# Nanobody design against an Ascomycota sulfhydryl oxidase

The target is a sulfhydryl oxidase from Ascomycota.

Target sequence: MITKETVDISAEDKKDTPVSGNMSKNSCRVCVSFKKWMQNQNNSLFDKEKTSNLDNIDLTNCPPDSELLGRSTWTFLHTMAANYPELATAKEQVEMQEFLRVFAKHYPCFYCARDFREWMSRKENQVKANGREDLSLWICQAHNEVNRKLGKPIFDCFKWKERWREGWKDGSCE

Starting nanobody, numbered sequentially along the chain: QVQLVESGGGLVQPGRSLRLSCAASGYTLSGAYVAWYRQAPGKQRELVASINGYDYGQYADSVKGRFTISRDNGKNTVYLQMNSLKPEDTAVYYCNVFTPNYWGQGTQVTVSS

A model of the two together, with the target as the first chain:
Amino acid sequence: MITKETVDISAEDKKDTPVSGNMSKNSCRVCVSFKKWMQNQNNSLFDKEKTSNLDNIDLTNCPPDSELLGRSTWTFLHTMAANYPELATAKEQVEMQEFLRVFAKHYPCFYCARDFREWMSRKENQVKANGREDLSLWICQAHNEVNRKLGKPIFDCFKWKERWREGWKDGSCE
Amino acid sequence: QVQLVESGGGLVQPGRSLRLSCAASGYTLSGAYVAWYRQAPGKQRELVASINGYDYGQYADSVKGRFTISRDNGKNTVYLQMNSLKPEDTAVYYCNVFTPNYWGQGTQVTVSS
Repeated sequence: MITKETVDISAEDKKDTPVSGNMSKNSCRVCVSFKKWMQNQNNSLFDKEKTSNLDNIDLTNCPPDSELLGRSTWTFLHTMAANYPELATAKEQVEMQEFLRVFAKHYPCFYCARDFREWMSRKENQVKANGREDLSLWICQAHNEVNRKLGKPIFDCFKWKERWREGWKDGSCE
Repeated sequence: QVQLVESGGGLVQPGRSLRLSCAASGYTLSGAYVAWYRQAPGKQRELVASINGYDYGQYADSVKGRFTISRDNGKNTVYLQMNSLKPEDTAVYYCNVFTPNYWGQGTQVTVSS
């Protein structure tokens, strides 16, 4: 059942998941922002100066957090859809549907992956892989569901082609 | 059997308003992504407005500020309110449920002085 509330990805929530093994908050760096992950690692007030500088840390050569992984993932998915065939063959449609199903299984944030699979399982949200426009609109709807849950601005799906395939008409991408 | 039936089209003068309706039978529109497309003679069909399952509407630039999409779950119907109509809005307007891919028969809108 898909809930209307934002899923809490704290360490306490991981204990209630069906995932077996030693999945702990300390092993899921990609489940939270780096700032929040570092706050969860600090049990002492002695290291106050390091925590106050979290916004200034250069993380370009470090394991990704949920924000970097999310941005990179959506960039890939939107770009993939924008380069999909204008009209897809039956074989191409089956392959794309399977790719997205398996992708949703293996996304490394457990709660994110579970929520995405649940959203995709609803009849009104099944993958639409007939062609480039339909797939691009579908990816945009999926992205906006995540944005809604996170309280982020909704992307204008009418602009998918300008944003991900052709560039803005004002020439700013040239 | 799923049917989408558009109504409310007609011949109007520039600057006037029309309200299109898309009534569904055999399918519940609540929670669905529903869109209005239009096709002018000799042109490809274009997306005009959409409403998602949370009632957020989005619009093509050519109609922003003039058209409003809305949903009435009690009547299982989606509406397109079209204000300040222009001759360039002349087209057959189609209602679409995005997934599964259901289409109506279309309703003609003609804007002529």

All structures here, and every gain, loss or tie in binding, are computed estimates rather than measurements.

## Round 1: S50L

S50L replaces a CDR2 serine that rests against the target's F158. As far as predicted binding goes, the substitution is beneficial, and the variant becomes the current lead.

L50 makes only light contact with the target's Q141 and F158, and the binder's Y54 loses its hydrogen bond to target E145. These contacts do not explain the gain well, though a longer side chain may fill the space beside the F158 ring better than serine does.

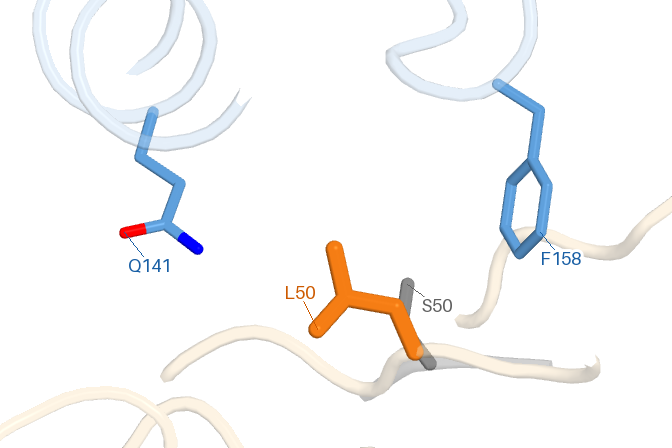
S50L beside target Q141 and F158, with the old side chain in gray, the new one in orange and the target's residues in blue. Dashes in these pictures mark polar contacts in a single prediction; the text follows the consensus of the predictions, so the two can differ.

## Round 2: Y33L and P100Y

Y33 in CDR1 lies against the target's Q141, while P100 in CDR3 just grazes target K123. Should Y33L and P100Y be adopted, the target is predicted to be held more weakly, so neither is kept.

L33 still meets Q141, and Y100 leans on K123 and hydrogen-bonds to its backbone. Nearby, the binder's T99 trades a hydrogen bond to the target backbone at Q126 for one at E124, and binder F98 loses contact with Q141. A shifted CDR3 may cost more than the new bond returns, but the smaller side chain at 33 could equally be responsible.

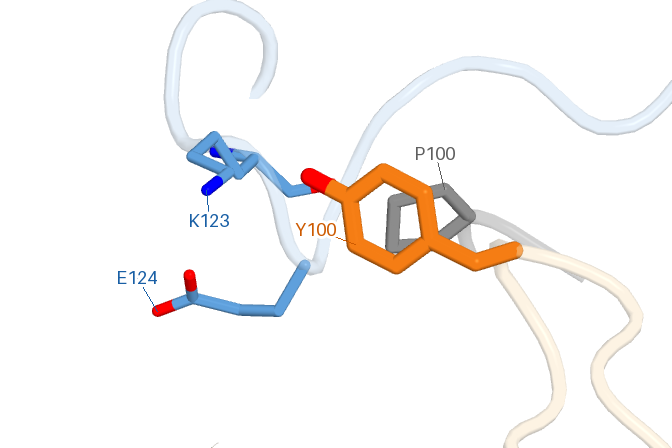
P100Y with target K123 and E124.

## Round 3: T99P

T99, in CDR3, sits against the target's E124 and Q126 and hydrogen-bonds to the Q126 backbone. With T99P applied, binding is presumably much reduced, and the current lead stands.

The variant yields no reliable model of the complex, so its contacts are unknown. Proline has neither a hydroxyl nor a backbone NH to donate a hydrogen bond. It also restricts the backbone directly after the binder's F98, which may keep that residue from settling into place.

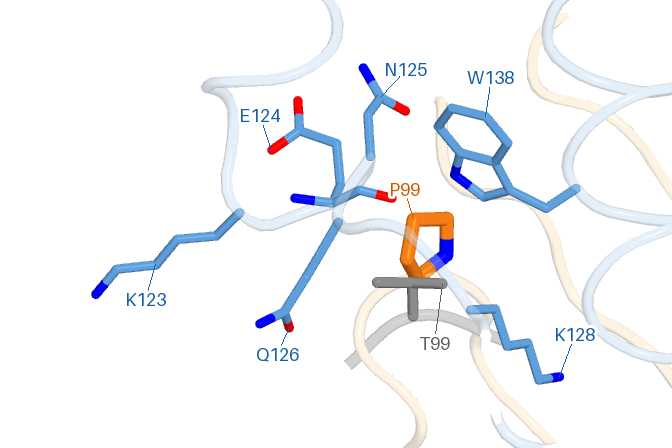
T99P near the target stretch from K123 to Q126, with K128 and W138.

## Round 4: N52D

N52 in CDR2 has no consistent contact with the target. N52D, when placed in the current lead, shifts predicted binding favorably and is carried forward alongside L50.

D52 forms a salt bridge with the target's R148. The binder's Y54 gives up its hydrogen bond to that arginine and regains the one to target E145. Aspartate is nearly the same shape as asparagine, so the benefit probably comes from its negative charge, which pairs with R148 and may free the tyrosine hydroxyl for E145.

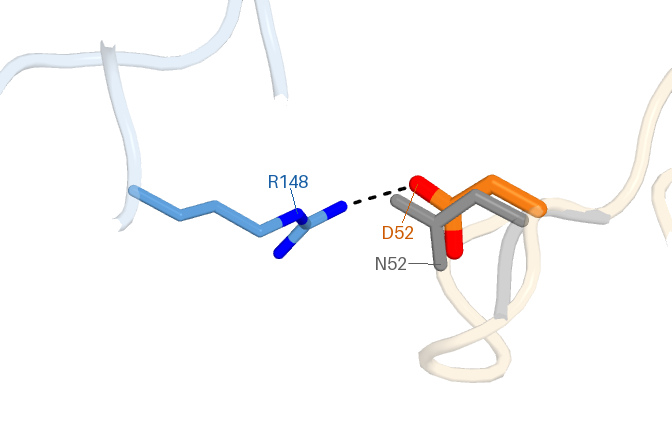
N52D with target R148.

## Round 5: D52N and Q58M

Both positions are in CDR2. D52 pairs with the target's R148, while Q58 hydrogen-bonds to the target backbone at F155 and C157 and lies against D156 and F158. In the prediction, D52N with Q58M appears detrimental to binding, and the pair is dropped.

N52 has no lasting contact, and the binder's Y54 again hydrogen-bonds to R148. M58 lies along D156, C157 and F158 but cannot reproduce the amide's hydrogen bonds. Undoing round 4 could account for the decline by itself, so the effect of methionine remains uncertain.

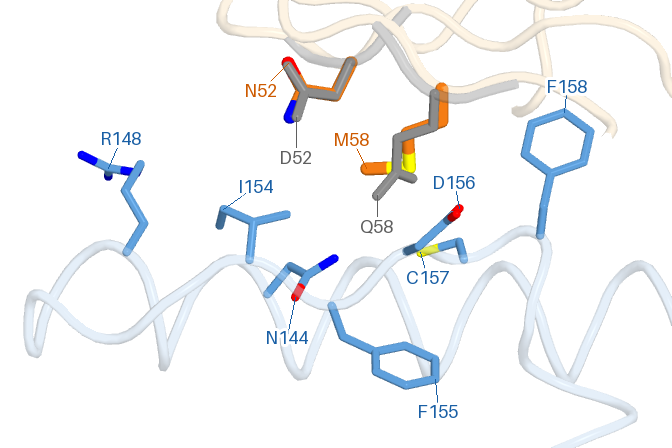
Q58M and D52N with target N144, R148 and the stretch from I154 to F158.

## Round 6: D52N and Y54N

D52 supplies the salt bridge to target R148, and its CDR2 neighbor Y54 rests on the same arginine while hydrogen-bonding to target E145. Once D52N and Y54N are introduced, binding is expected to fall far below that of the current lead. Both original residues stay.

N52 finds no steady partner, and N54 still touches R148 but makes no bond to E145. The drop is larger than reversing round 4 alone would suggest, so the tyrosine's reach and broad ring probably matter too.

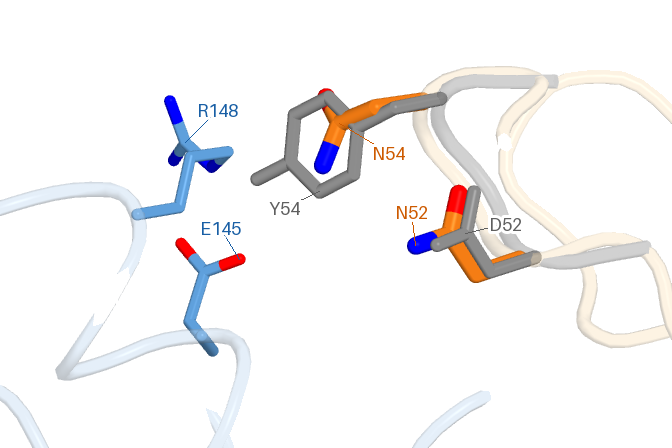
Y54N and D52N with target E145 and R148.

## Round 7: F98I

F98 in CDR3 nestles among the target's K128, D134, L137 and W138, and its backbone hydrogen-bonds to K128. As far as modelled binding goes, F98I is severely detrimental and is not retained.

No dependable binding arrangement emerges. Isoleucine is hydrophobic too, but it is shorter, branches close to the backbone and lacks a flat face. This site seems to need the size and shape of a ring to span L137 and W138.

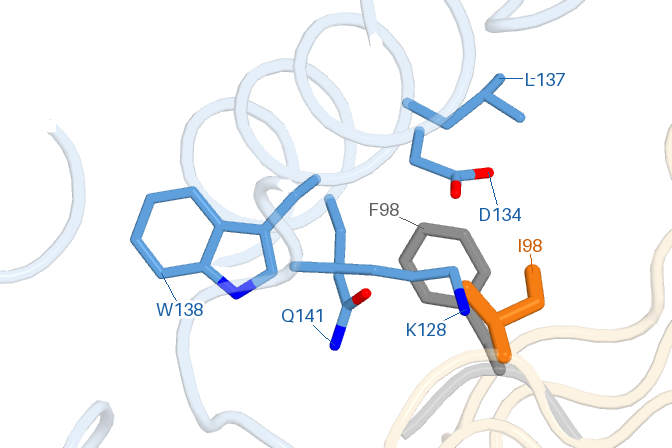
F98I laid onto the earlier design's pose, among target K128, D134, L137, W138 and Q141.

## Round 8: Y54F and Y59G

In CDR2, Y54 hydrogen-bonds to the target's E145 and rests on R148, whereas Y59 only brushes target F158. Should Y54F and Y59G be adopted, the target is expected to be held far more weakly. The current lead is unchanged.

The complex cannot be modelled with confidence. Phenylalanine lacks the hydroxyl that bonds to E145, and glycine may loosen the strand carrying the binder's Q58, A60 and D61. Either could do harm, and this round cannot separate them.

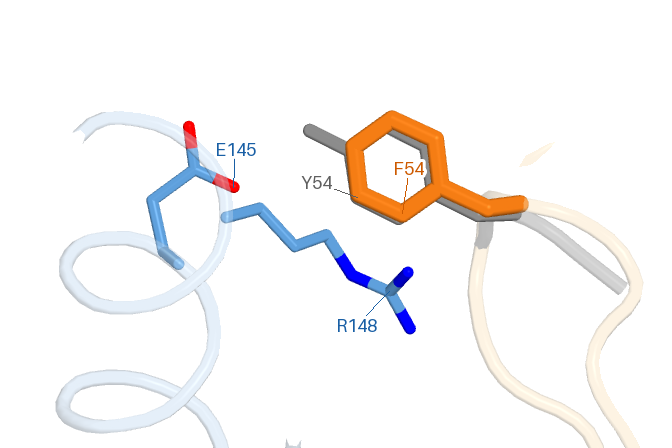
Y54F laid onto the earlier design's pose, with target E145 and R148.

## Round 9: L50Y and D52E

In the current lead, L50 sits against the target's F158 and D52 pairs with target R148. With L50Y and D52E applied to CDR2, binding is presumably greatly reduced, so both are set aside.

There is no trustworthy pose from which to read contacts. A rigid tyrosine ring may crowd the space beside F158, while glutamate keeps the charge but may carry it too far for a good salt bridge. Neither is tested alone.

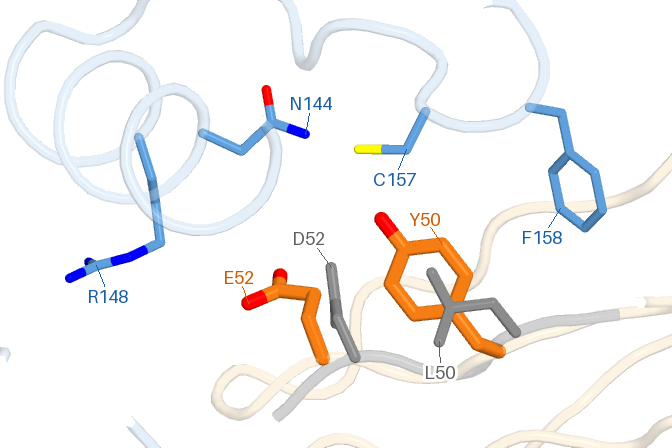
L50Y and D52E with target N144, R148, C157 and F158.

## Round 10: L50S

L50S returns the leucine lying against target F158 to the starting serine, this time with D52 present. Placed in the current lead, it shifts predicted binding unfavorably, and leucine stays.

S50 still touches F158, so the contact partner is the same. The result agrees with round 1 and suggests that how fully the side chain covers this surface matters more than whether it touches at all.

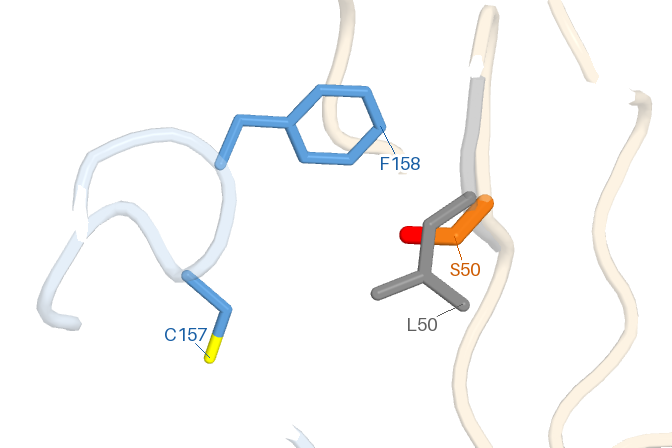
L50S with target C157 and F158.

## Round 11: T99S and N101D

In CDR3, T99 lies against the target's E124 and Q126, and N101 rests on target K128 and hydrogen-bonds to it. T99S with N101D appears beneficial to predicted binding, and both join L50 and D52 in the current lead.

S99 hydrogen-bonds to the Q126 backbone, as threonine did in earlier models. D101 stays against K128, now forming a salt bridge, and adds a hydrogen bond to target N130. The charge pair is an appealing explanation that echoes round 4, but the gain can only be assigned to the two substitutions together.

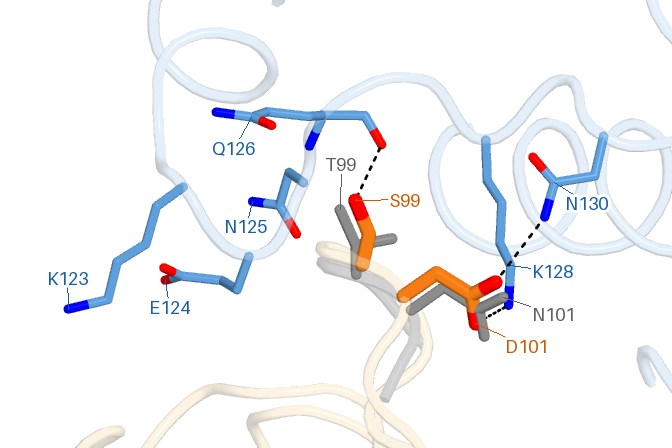
T99S and N101D with the target stretch from K123 to Q126, K128 and N130.

## Round 12: Y27R

Y27 in CDR1 leans on the target's K123. For the Y27R variant, binding is expected to decrease relative to the current lead, so tyrosine is kept.

R27 makes only glancing contact with target E124 and forms no salt bridge, while the binder's Y54 picks up packing against target E145. The loss likely reflects removing a ring that can lie along the lysine's hydrocarbon chain. Placing a positive charge near K123 may add to it.

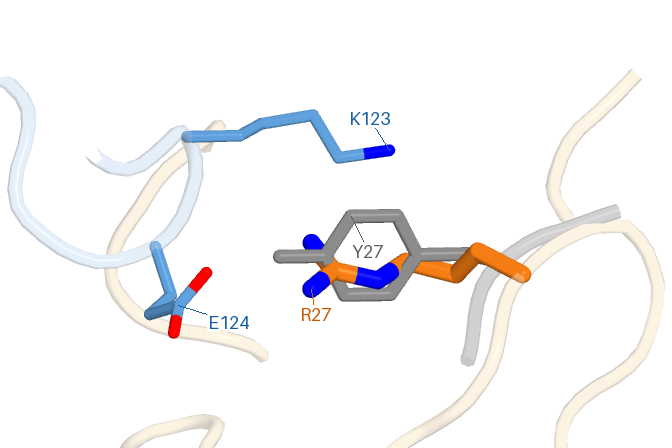
Y27R with target K123 and E124.

## Round 13: Y27G and P100V

Y27 in CDR1 and P100 in CDR3 both rest against the target's K123. As far as computed binding goes, Y27G with P100V is strongly detrimental, and neither is carried forward.

G27 has no stable contact, and V100 only skims target K128. In the binder's CDR3, F98 loses contact with target D134, S99 loses its bond to the Q126 backbone, and D101 no longer packs against K128. New contacts from binder N96 to K128, S99 to E124 and Y54 to E145 evidently do not compensate. Removing both partners of K123 may unsettle this side of the interface, though each substitution's share is unknown.

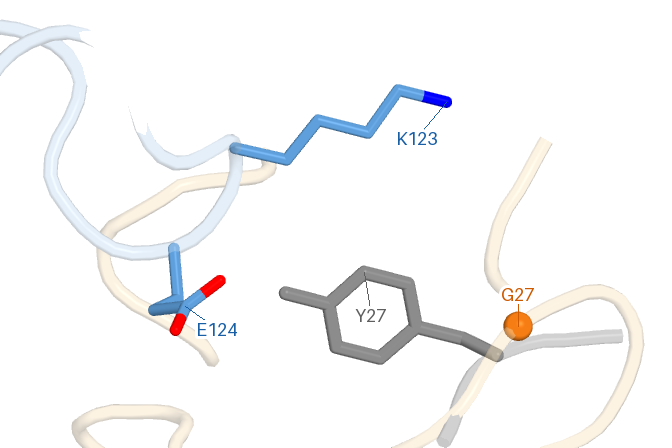
Y27G with target K123 and E124.

## Round 14: L50R

L50R puts a long, charged side chain where the CDR2 leucine meets target F158. Should it be adopted, the target is predicted to be held about equally tightly. The current lead keeps leucine.

R50 lies against the target's L137 and F158 and hydrogen-bonds to Q141. The binder's S99 gains contact with target K128, while D101 loses its bond to N130. Arginine's flexible hydrocarbon stem can probably stand in for leucine, with the new hydrogen bond perhaps offset by the cost of partly burying a charge.

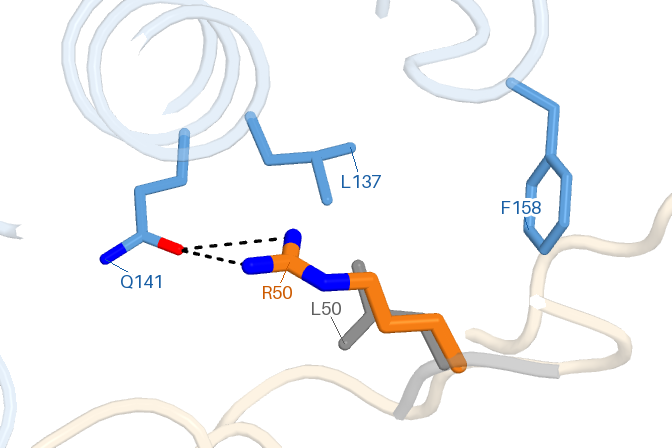
L50R with target L137, Q141 and F158.

## Round 15: S99D

S99 in CDR3 hydrogen-bonds to the target backbone at Q126. With S99D applied, binding is presumably sharply reduced, and serine is retained.

D99 has no persistent contact with the target. The binder's F98 loses its backbone bond to target K128 and its packing against W138 and Q141, while P100 now touches target N130. Aspartate cannot donate a hydrogen bond as a hydroxyl does, and it may be repelled by target E124. The resulting shift appears to pull F98 partly out of its site.

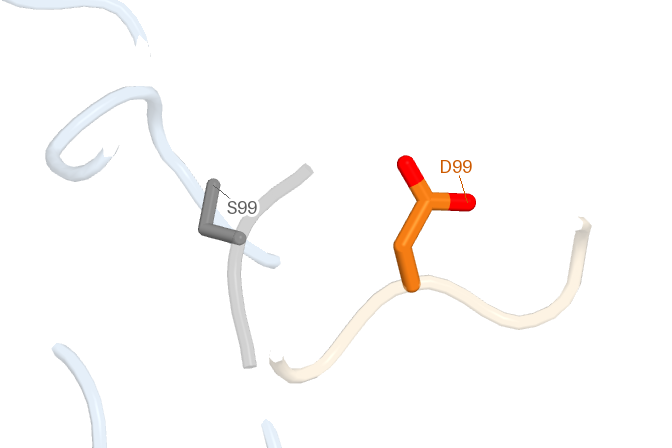
S99D, with the old binder laid onto the new pose and no target residue close enough to be drawn.

## What the predictions favor

The best design overall is the lead from round 11, carrying S50L, N52D, T99S and N101D. It is predicted to bind far better than the starting nanobody, and its interface is modelled with confidence.

Final sequence: QVQLVESGGGLVQPGRSLRLSCAASGYTLSGAYVAWYRQAPGKQRELVALIDGYDYGQYADSVKGRFTISRDNGKNTVYLQMNSLKPEDTAVYYCNVFSPDYWGQGTQVTVSS

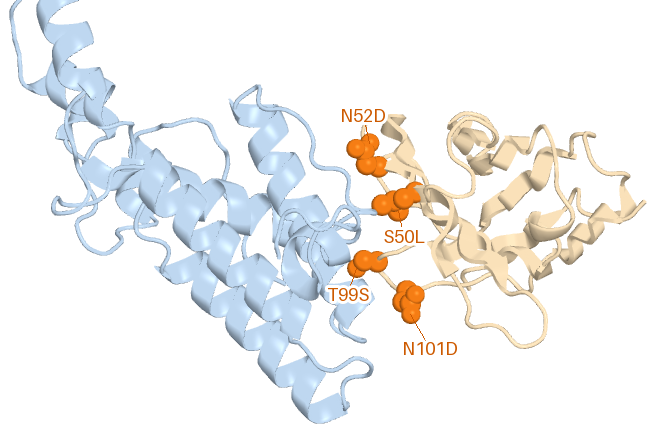
The whole final complex, with the target in pale blue, the binder in pale orange and the side chains that differ from the start as orange spheres.

In CDR3, the predictions favor an aromatic anchor at 98, where phenylalanine contacts the target's K128, D134, L137, W138 and Q141. Beside it they favor a small hydroxyl side chain at 99 for the Q126 backbone, in combination with aspartate at 101 for K128 and N130. The binder's Y27 and P100 cover target K123.

In CDR2, they favor a medium or long non-aromatic side chain at 50 against target F158, with leucine and arginine about equal. Aspartate at 52 and tyrosine at 54 together engage target R148 and E145. The binder's Q58 bonds to the target backbone and Y33 meets Q141, though neither is tested alone. In the framework, untested L47 and A60 help surround F158, and D61 and K64 pair with target K159 and D156, although D61 also lies near the like-charged E162.

The predictions argue against isoleucine at 98, proline or aspartate at 99, serine at 50 and arginine at 27. Paired substitutions also counsel caution about replacing Y54 or P100, or enlarging 50 and 52 together. Added negative charge is favored where it meets the target's R148 or K128, and appears best avoided beside E124.